# Swaps in a minibinder against an actinomycete globin

Target, a globin from Actinomycetota: MPSSPGCWKTFGEVQADEMQRFGYPPAHRLVVDAYMAQHPGDGSDRRDRQSVFVHLVGLCAVLEGGLAHSHATQVLRRVVQRQDDFPTVKRTLRPGQLSVLHMLGAADAADYERRAGEWATAVWDSWSTQHELIGATLHAVLGGARS

Starting binder, a 67-residue minibinder: SRKLTKDEVEKIAKKAKKIEDKIAILEYMKKNGMTLFLHEVLKMLGPGKSAEEVNKLIKVYQKLMPN

Predicted starting complex, target first:
């Protein structure tokens, strides 16, 4: 689904608030990946498909793989370097899905981290039919193809 | 003519106060093949930016960088 004007504005507010209140918190990557994976554009061109795929690998690396931010970023670079073409990925639609609105009004850094984890997990789960593909891509990059 | 590393340019971008200066540095990075993911660009904001300034930077990123 493309971003609505309200979601786009809210994302800017969340990012500004994050930087002002928390600096560069551990959840920063999760918040960005969750937003981009939830707003994949119209999916009509290769760049949109690459973006969705990359952000899904980012979610998998952190949520399933437990990778640190810098290591996850290196994995994403390897994915982009390794693949000239990105498969079409299909989303499982989930009514009532959490959105960037879930990030508003966090009481403190711990609450922000908790909310980010909840939202990112919900987004990742909405891509459940792609978990095997994304997981296999992550493992291949981490193992240098087959190790 | 010493060439700046990607890390050095990122530090300069973070220290720049004005959003317009951060945008100019992002344009320099694109010209020099220093590609960034969105989360890396947003790390450069630092505190004290409005939501409008954040979204302006994201729009420039989307025009400059392949997703």
């Amino acid at each position: 689904m493309p971003s609505s004007p309200g979601c786009w504005k809210t994302f800017g507010e969340v990012q500004a608030d994050e930087m002002q209140r928390f600096g560069y918190p551990p959840a920063h990557r999760l918040v960005v990946d969750a937003y981009m994976a939830q707003h994949p554009g119209d999916g009509s061109d290769r760049r949109d498909r690459q973006s969705v795929f990359v952000h899904l690998v980012g979610l998998c690396a952190v949520l399933e793989g437990g990778l640190a931010h810098s290591h996850a970023t290196q994995v994403l670079r390897r994915v982009v370097q390794r693949q000239d073409d990105f498969p079409t990925v299909k989303r499982t639609l989930r009514p009532g899905q959490l959105s960037v609105l879930h990030m508003l009004g966090a009481a403190d850094a711990a609450d922000y981290e908790r909310r980010a984890g909840e939202w990112a997990t919900a987004v990742w789960d909405s891509w459940s039919t792609q978990h095997e593909l994304i997981g296999a891509t992550l493992h291949a990059v981490l193992g240098g193809a087959r190790s | 003519s010493r060439k700046l590393t990607k890390d050095e340019v990122e530090k300069i971008a973070k220290k720049a106060k004005k959003i317009e200066d951060k945008i100019a540095i992002l344009e320099y990075m694109k010209k020099n093949g220093m590609t960034l993911f969105l989360h890396e660009v947003l790390k450069m904001l630092g505190p004290g930016k409005s939501a409008e300034e954040v979204n302006k930077l994201i729009k420039v990123y989307q025009k400059l960088m392949p997703n």

The site was mostly helical. It included the target's stretch from Trp8 to Met19, the loop residue Tyr24, a patch from His28 to Met36, and a face running from Thr73 to Val80. All structures and outcomes here were computed, and none came from an assay. Each round began from the baseline, the best design up to that point.

## The binder's helices 3 and 4 and neighboring loops

Round 1 made Pro47Trp + Ile58Tyr. The loop proline had rested on target Gln20, and Ile58, in helix 4, on target Trp8 and Phe11. The pair was expected to lower affinity. Trp47 only grazed target Met19 and Tyr24, while Tyr58 kept the old partners and added Met36. The pose shifted, perhaps to accommodate the bulkier rings.

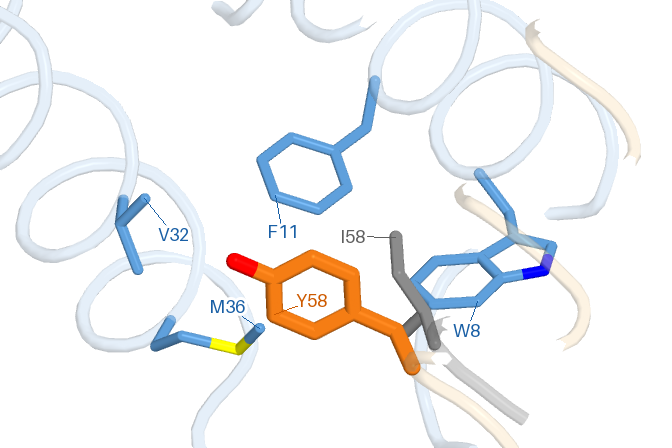
Ile58Tyr beside target Trp8, Phe11 and Met36, with the old side chain gray, the new one orange and target residues blue. Dashes in these pictures mark polar contacts in a single prediction; the text goes by what most predictions agree on, which may be fewer bonds.

Round 2 made Lys43Tyr + Asn55Lys. Lys43, in helix 3, had lain against target Tyr24, and Asn55, in helix 4, had touched target Trp8 and hydrogen-bonded to its backbone. As a result of the swaps, predicted affinity fell sharply. Tyr43 still met Tyr24, and Lys55 touched target Trp8, Lys9 and Gly12 without the hydrogen bond. Losing that bond may have contributed, though neither swap was tested alone.

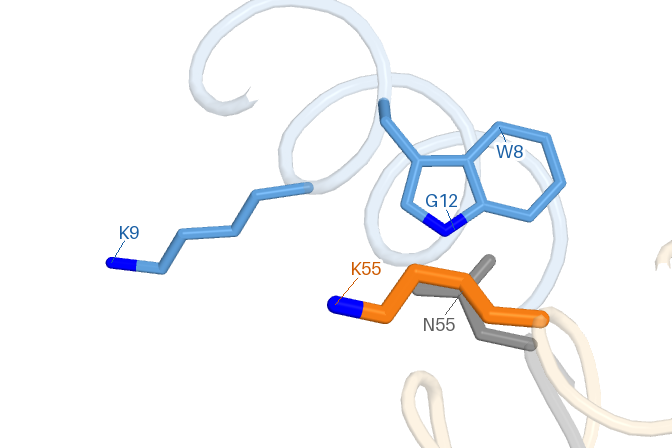
Asn55Lys near target Trp8, Lys9 and Gly12.

Round 3 made Phe37Ala in the loop before helix 3, where the ring had nestled against target Val54, Thr73, Leu76, Arg77 and Val80. This binder was predicted to fall far short of the baseline and could not be placed reliably. A methyl group presumably left this largely hydrophobic patch uncovered.

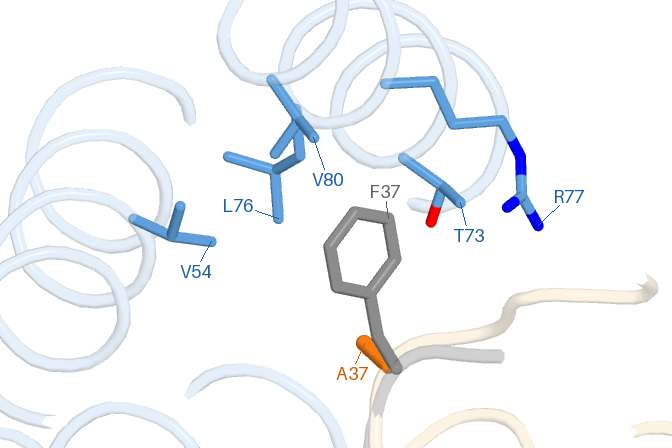
Phe37Ala overlaid on the earlier pose, with target Val54, Thr73, Leu76, Arg77 and Val80.

Round 4 made Leu42Ala + Leu45Asn in helix 3. Leu42 had contacted target Phe11, Gln15 and His28, and Leu45 target Met19. The substitutions reduced modelled affinity. Ala42 made a backbone hydrogen bond to target Tyr24, which Asn45 merely brushed. That probably did not make up for the lost nonpolar packing.

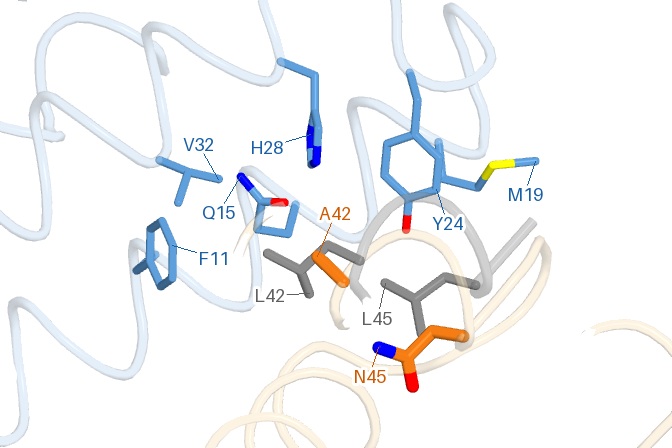
Leu42Ala + Leu45Asn among target Phe11, Gln15, Met19, Tyr24 and His28.

Round 5 made Phe37Val + Leu38Tyr. Phe37 had covered the patch around target Leu76, and Leu38, in helix 3, had touched target Val32 and Met36. The pair was expected to lower affinity greatly, and no dependable pose emerged. As in round 3, shrinking residue 37 was a likely cause, although the tyrosine's share was unknown.

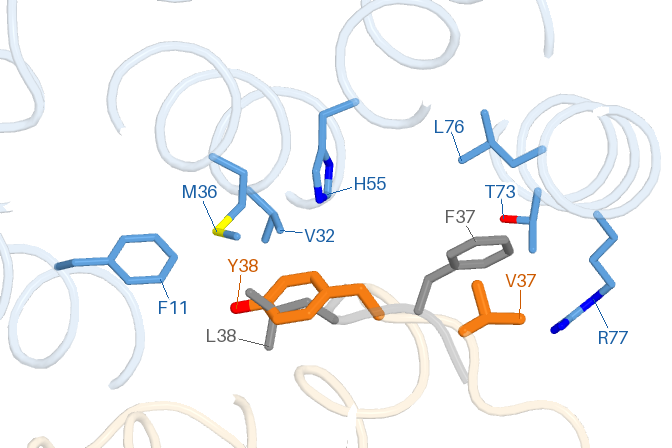
Phe37Val + Leu38Tyr overlaid on the earlier pose, with target Val32, Met36, Thr73 and Leu76.

Round 6 made Val54Ile + Lys59Glu in helix 4. Binder Val54 had sat on target Gly12, Gln15 and Ala16, while Lys59 had scarcely reached target Trp8. With these swaps, predicted affinity increased, and the variant became the baseline. Ile54 lay against Gln15 and Ala16, and Glu59 both leaned on Trp8 and hydrogen-bonded to it. The larger aliphatic group or the new acceptor could have helped.

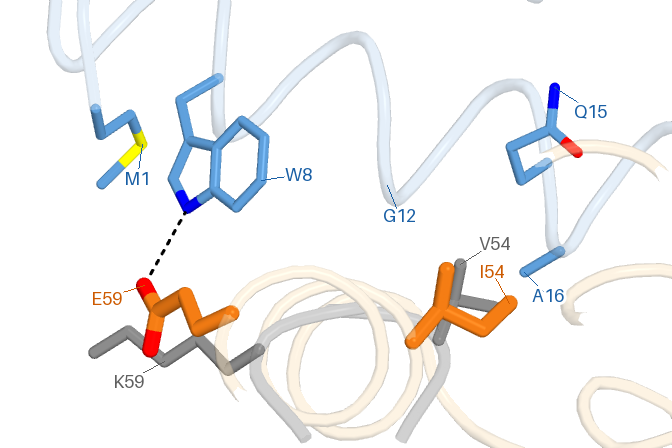
Val54Ile + Lys59Glu with target Trp8, Gly12, Gln15 and Ala16.

## Charged contacts and the interface margins

Round 7 made Glu40Asp + Gln62Ile. Glu40, in helix 3, had formed a salt bridge with target Arg77, and Gln62, in helix 4, had skimmed target Met36 and Arg47. This binder badly underperformed the baseline in predicted binding. Asp40 kept the bridge, Ile62 found no stable partner, and binder His39 lost its packing and hydrogen bond with target Thr73. The shorter acid may have pulled its neighbor out of place.

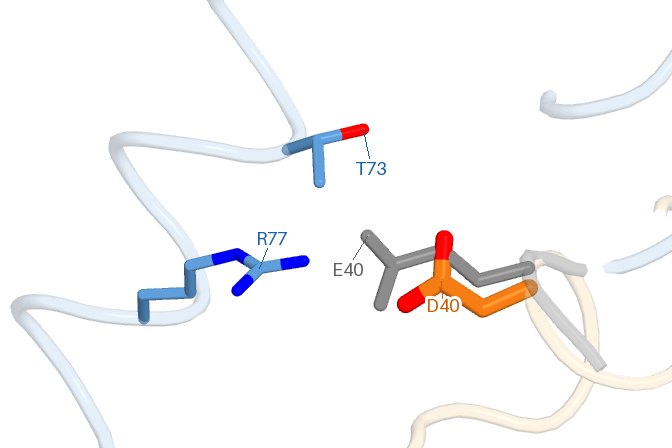
Glu40Asp beside target Thr73 and Arg77.

Round 8 made Met29Leu in binder helix 2, at a residue with no lasting target contact. The substitution strongly reduced computed affinity and left the pose uncertain. The contacts did not explain this; the methionine may have supported the binder's own fold.

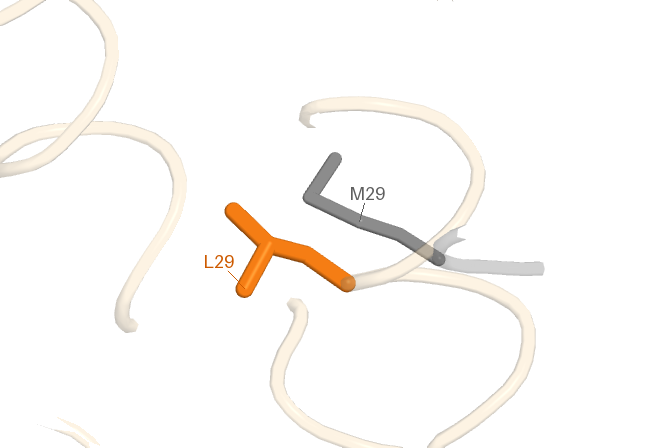
Met29Leu, with no target residue near enough to draw.

Round 9 made Ala51Asp + Gln62Arg in helix 4. Ala51 had fitted against target Gly12 and Glu13, and Gln62 had lightly touched target Met36 and Arg47. The pair was expected to lower affinity steeply, and the complex could not be modelled with confidence. Each swap put a charge near a like one on the target, so crowding or repulsion was plausible.

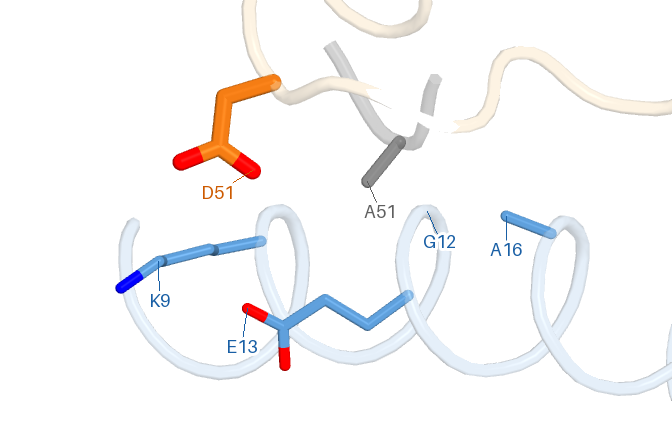
Ala51Asp overlaid on the earlier pose, near target Gly12, Glu13 and Ala16.

Round 10 made Lys49Leu in the loop before helix 4, where the lysine had only grazed target Ala16. As a result, predicted affinity rose, and the swap joined the baseline. Leu49 made equally little contact, but binder Leu42 and Ile54 now reached target Met19, while binder Pro47 left Tyr24. The benefit seemed indirect, perhaps through a resettled loop.

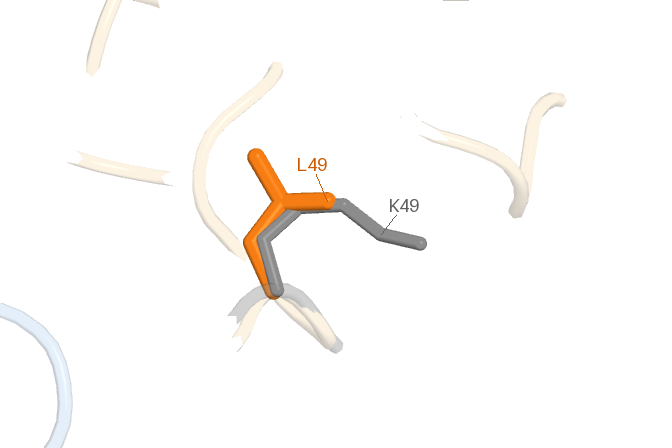
Lys49Leu, with no target residue within drawing range.

Round 11 made Thr35Glu + Leu38Lys. Thr35, in a loop, had brushed target Arg77, and Leu38 had rested on target Val32 and Met36. The binder carrying both was predicted to outperform the baseline and replaced it. Glu35 remained marginal. Lys38 kept Met36 and hydrogen-bonded to target Ser51 and His55, and binder Pro66 gained a bond between its backbone and that of Ser51. Lysine's greasy stem and polar tip seemed suited to this mixed surface, although its effect was not isolated.

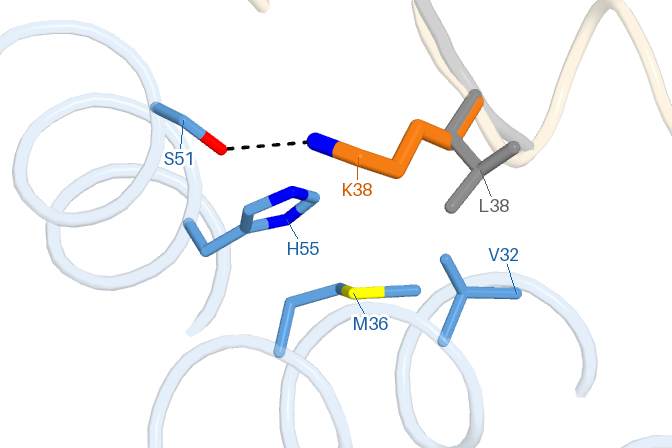
Leu38Lys with target Val32, Met36, Ser51 and His55.

## Around target Trp8, Gly12 and Arg77

Round 12 made Ile58Arg, at a residue that by then contacted only target Trp8. The substitution markedly reduced predicted affinity. Arg58 touched Trp8 and Phe11 and hydrogen-bonded to the Trp8 backbone, but binder Phe37 lost target Val80, Lys38 its bond to target His55, and Leu42 target Met19. The larger side chain probably disturbed the wider fit.

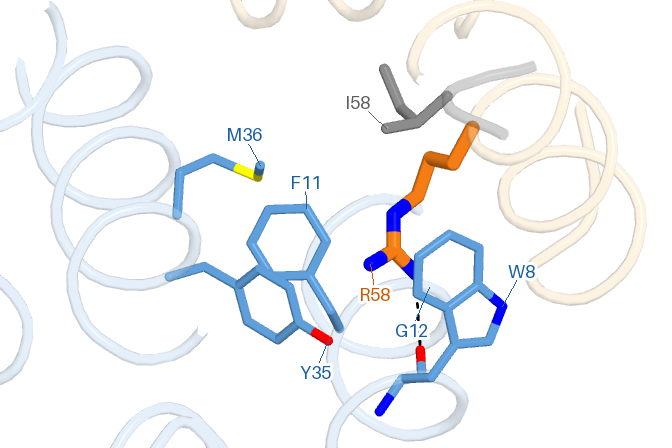
Ile58Arg near target Trp8, Phe11 and Met36.

Round 13 made His39Asn + Glu40Lys in helix 3. His39 had lain against target Arg29, Val32 and Thr73, with a hydrogen bond to Thr73 and a backbone one to His28. Glu40 had paired with target Arg77. The swaps were expected to lower affinity severely, and no convincing pose was found. Removing the ring and facing Arg77 with a positive charge could each have hurt.

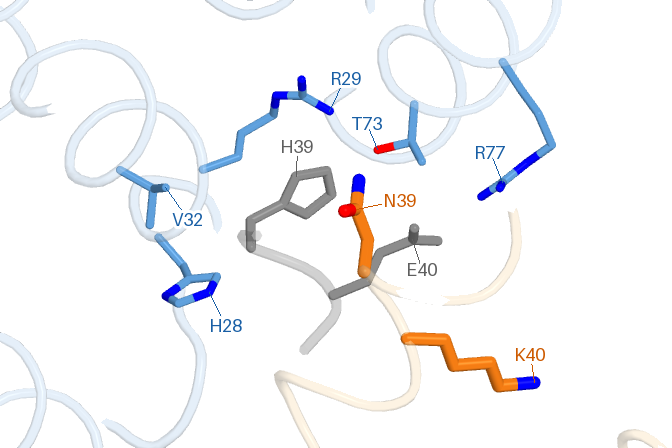
His39Asn + Glu40Lys overlaid on the earlier pose, with target His28, Arg29, Val32, Thr73 and Arg77.

Round 14 made Ala51Asn + Leu64Trp in helix 4. Ala51 had sat against target Gly12 and Glu13, and Leu64 had just reached target Arg47. With the pair, modelled affinity decreased. Asn51 kept both partners, Trp64 held none, and binder Asn67 lost a backbone hydrogen bond to target His55. Space at position 51 may have been tight, as round 9 also suggested, but the tryptophan could equally have unsettled the binder's tail.

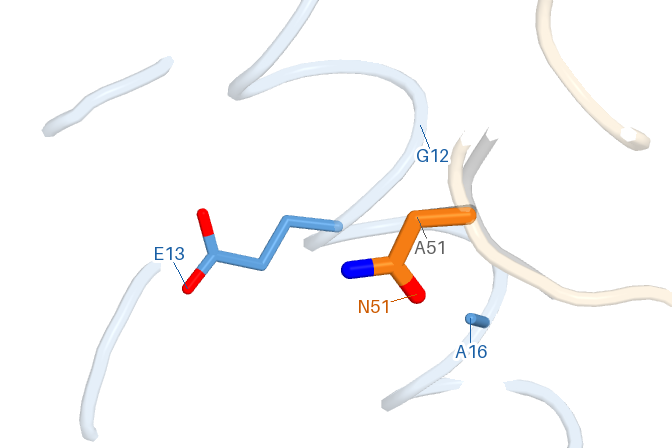
Ala51Asn beside target Gly12, Glu13 and Ala16.

Round 15 made Gly46Phe + Asn55Gly. Gly46, in helix 3, had skimmed target Met19 and Tyr24, and Asn55 had hydrogen-bonded to the backbone of target Trp8 and Gly12. This binder trailed the baseline by far in predicted binding and took a different pose. Phe46 made no consistent contact, and Gly55 only brushed the target. As in round 2, losing the asparagine's bonding was a possible cause; glycine also tends to loosen a helix.

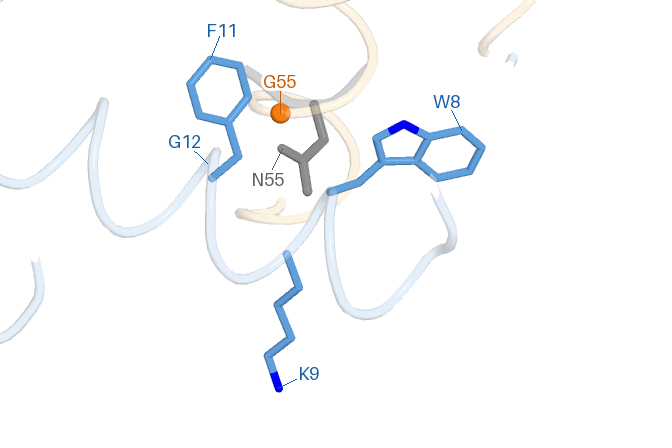
Asn55Gly with target Trp8, Lys9, Phe11 and Gly12.

Round 16 made Ile58His, replacing the side chain that rested on target Trp8. The substitution greatly reduced predicted affinity. His58 touched target Trp8, Phe11 and Met36, but the Lys38 bond to target His55, the Pro66 bond to target Ser51 and the Leu42 contact with target Met19 disappeared. As with tyrosine and arginine here, extra local contact seemed to come at the expense of fit elsewhere.

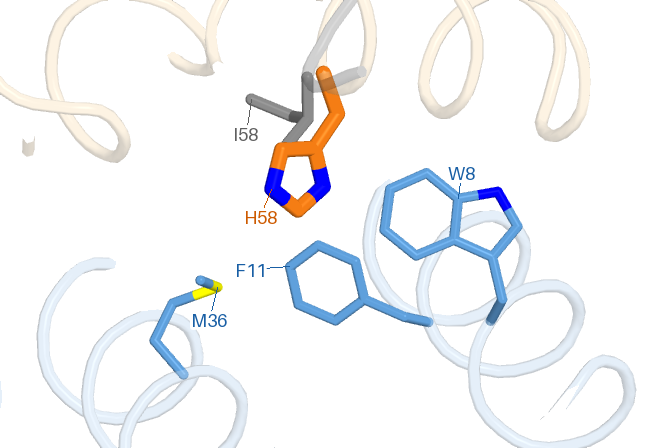
Ile58His among target Trp8, Phe11 and Met36.

## The resulting interface

The best design was the round 11 baseline, carrying Thr35Glu + Leu38Lys + Lys49Leu + Val54Ile + Lys59Glu. It was predicted to bind far better than the start, with a confidently modelled interface.

Final binder: SRKLTKDEVEKIAKKAKKIEDKIAILEYMKKNGMELFKHEVLKMLGPGLSAEEINKLIEVYQKLMPN

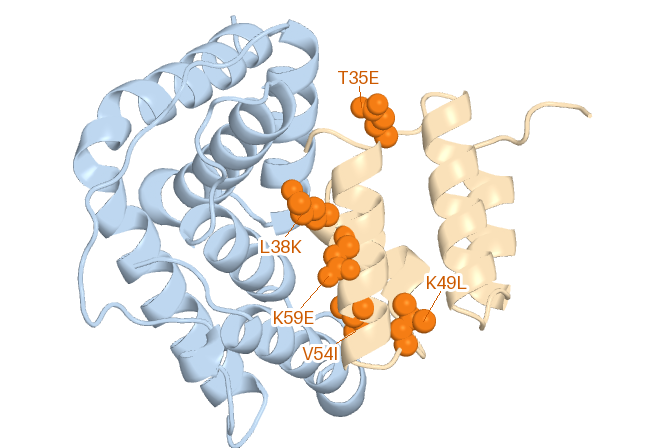
The final complex, with the target pale blue, the binder pale orange and side chains that differ from the start as orange spheres.

The clearest predicted preferences, from single swaps, were for the binder's large aromatic Phe37 on the patch around target Leu76, compact nonpolar Ile58 against target Trp8, and Met29 and Leu49 away from the main contacts.

Paired swaps gave less certain support to the rest. The predictions favored His39 against target Thr73, Glu40 opposite target Arg77, and Lys38 reaching target Ser51 and His55. They favored aliphatic Leu42, Leu45 and Ile54 around target Gln15 and Met19, small Ala51 over target Gly12, and hydrogen-bonding Asn55 and Glu59 at target Trp8.

They disfavored shrinking binder residue 37, placing larger or polar groups at 51 or 58, and shortening or reversing the acid at 40. Added contacts at one position were no predicted gain when the rest of the interface loosened.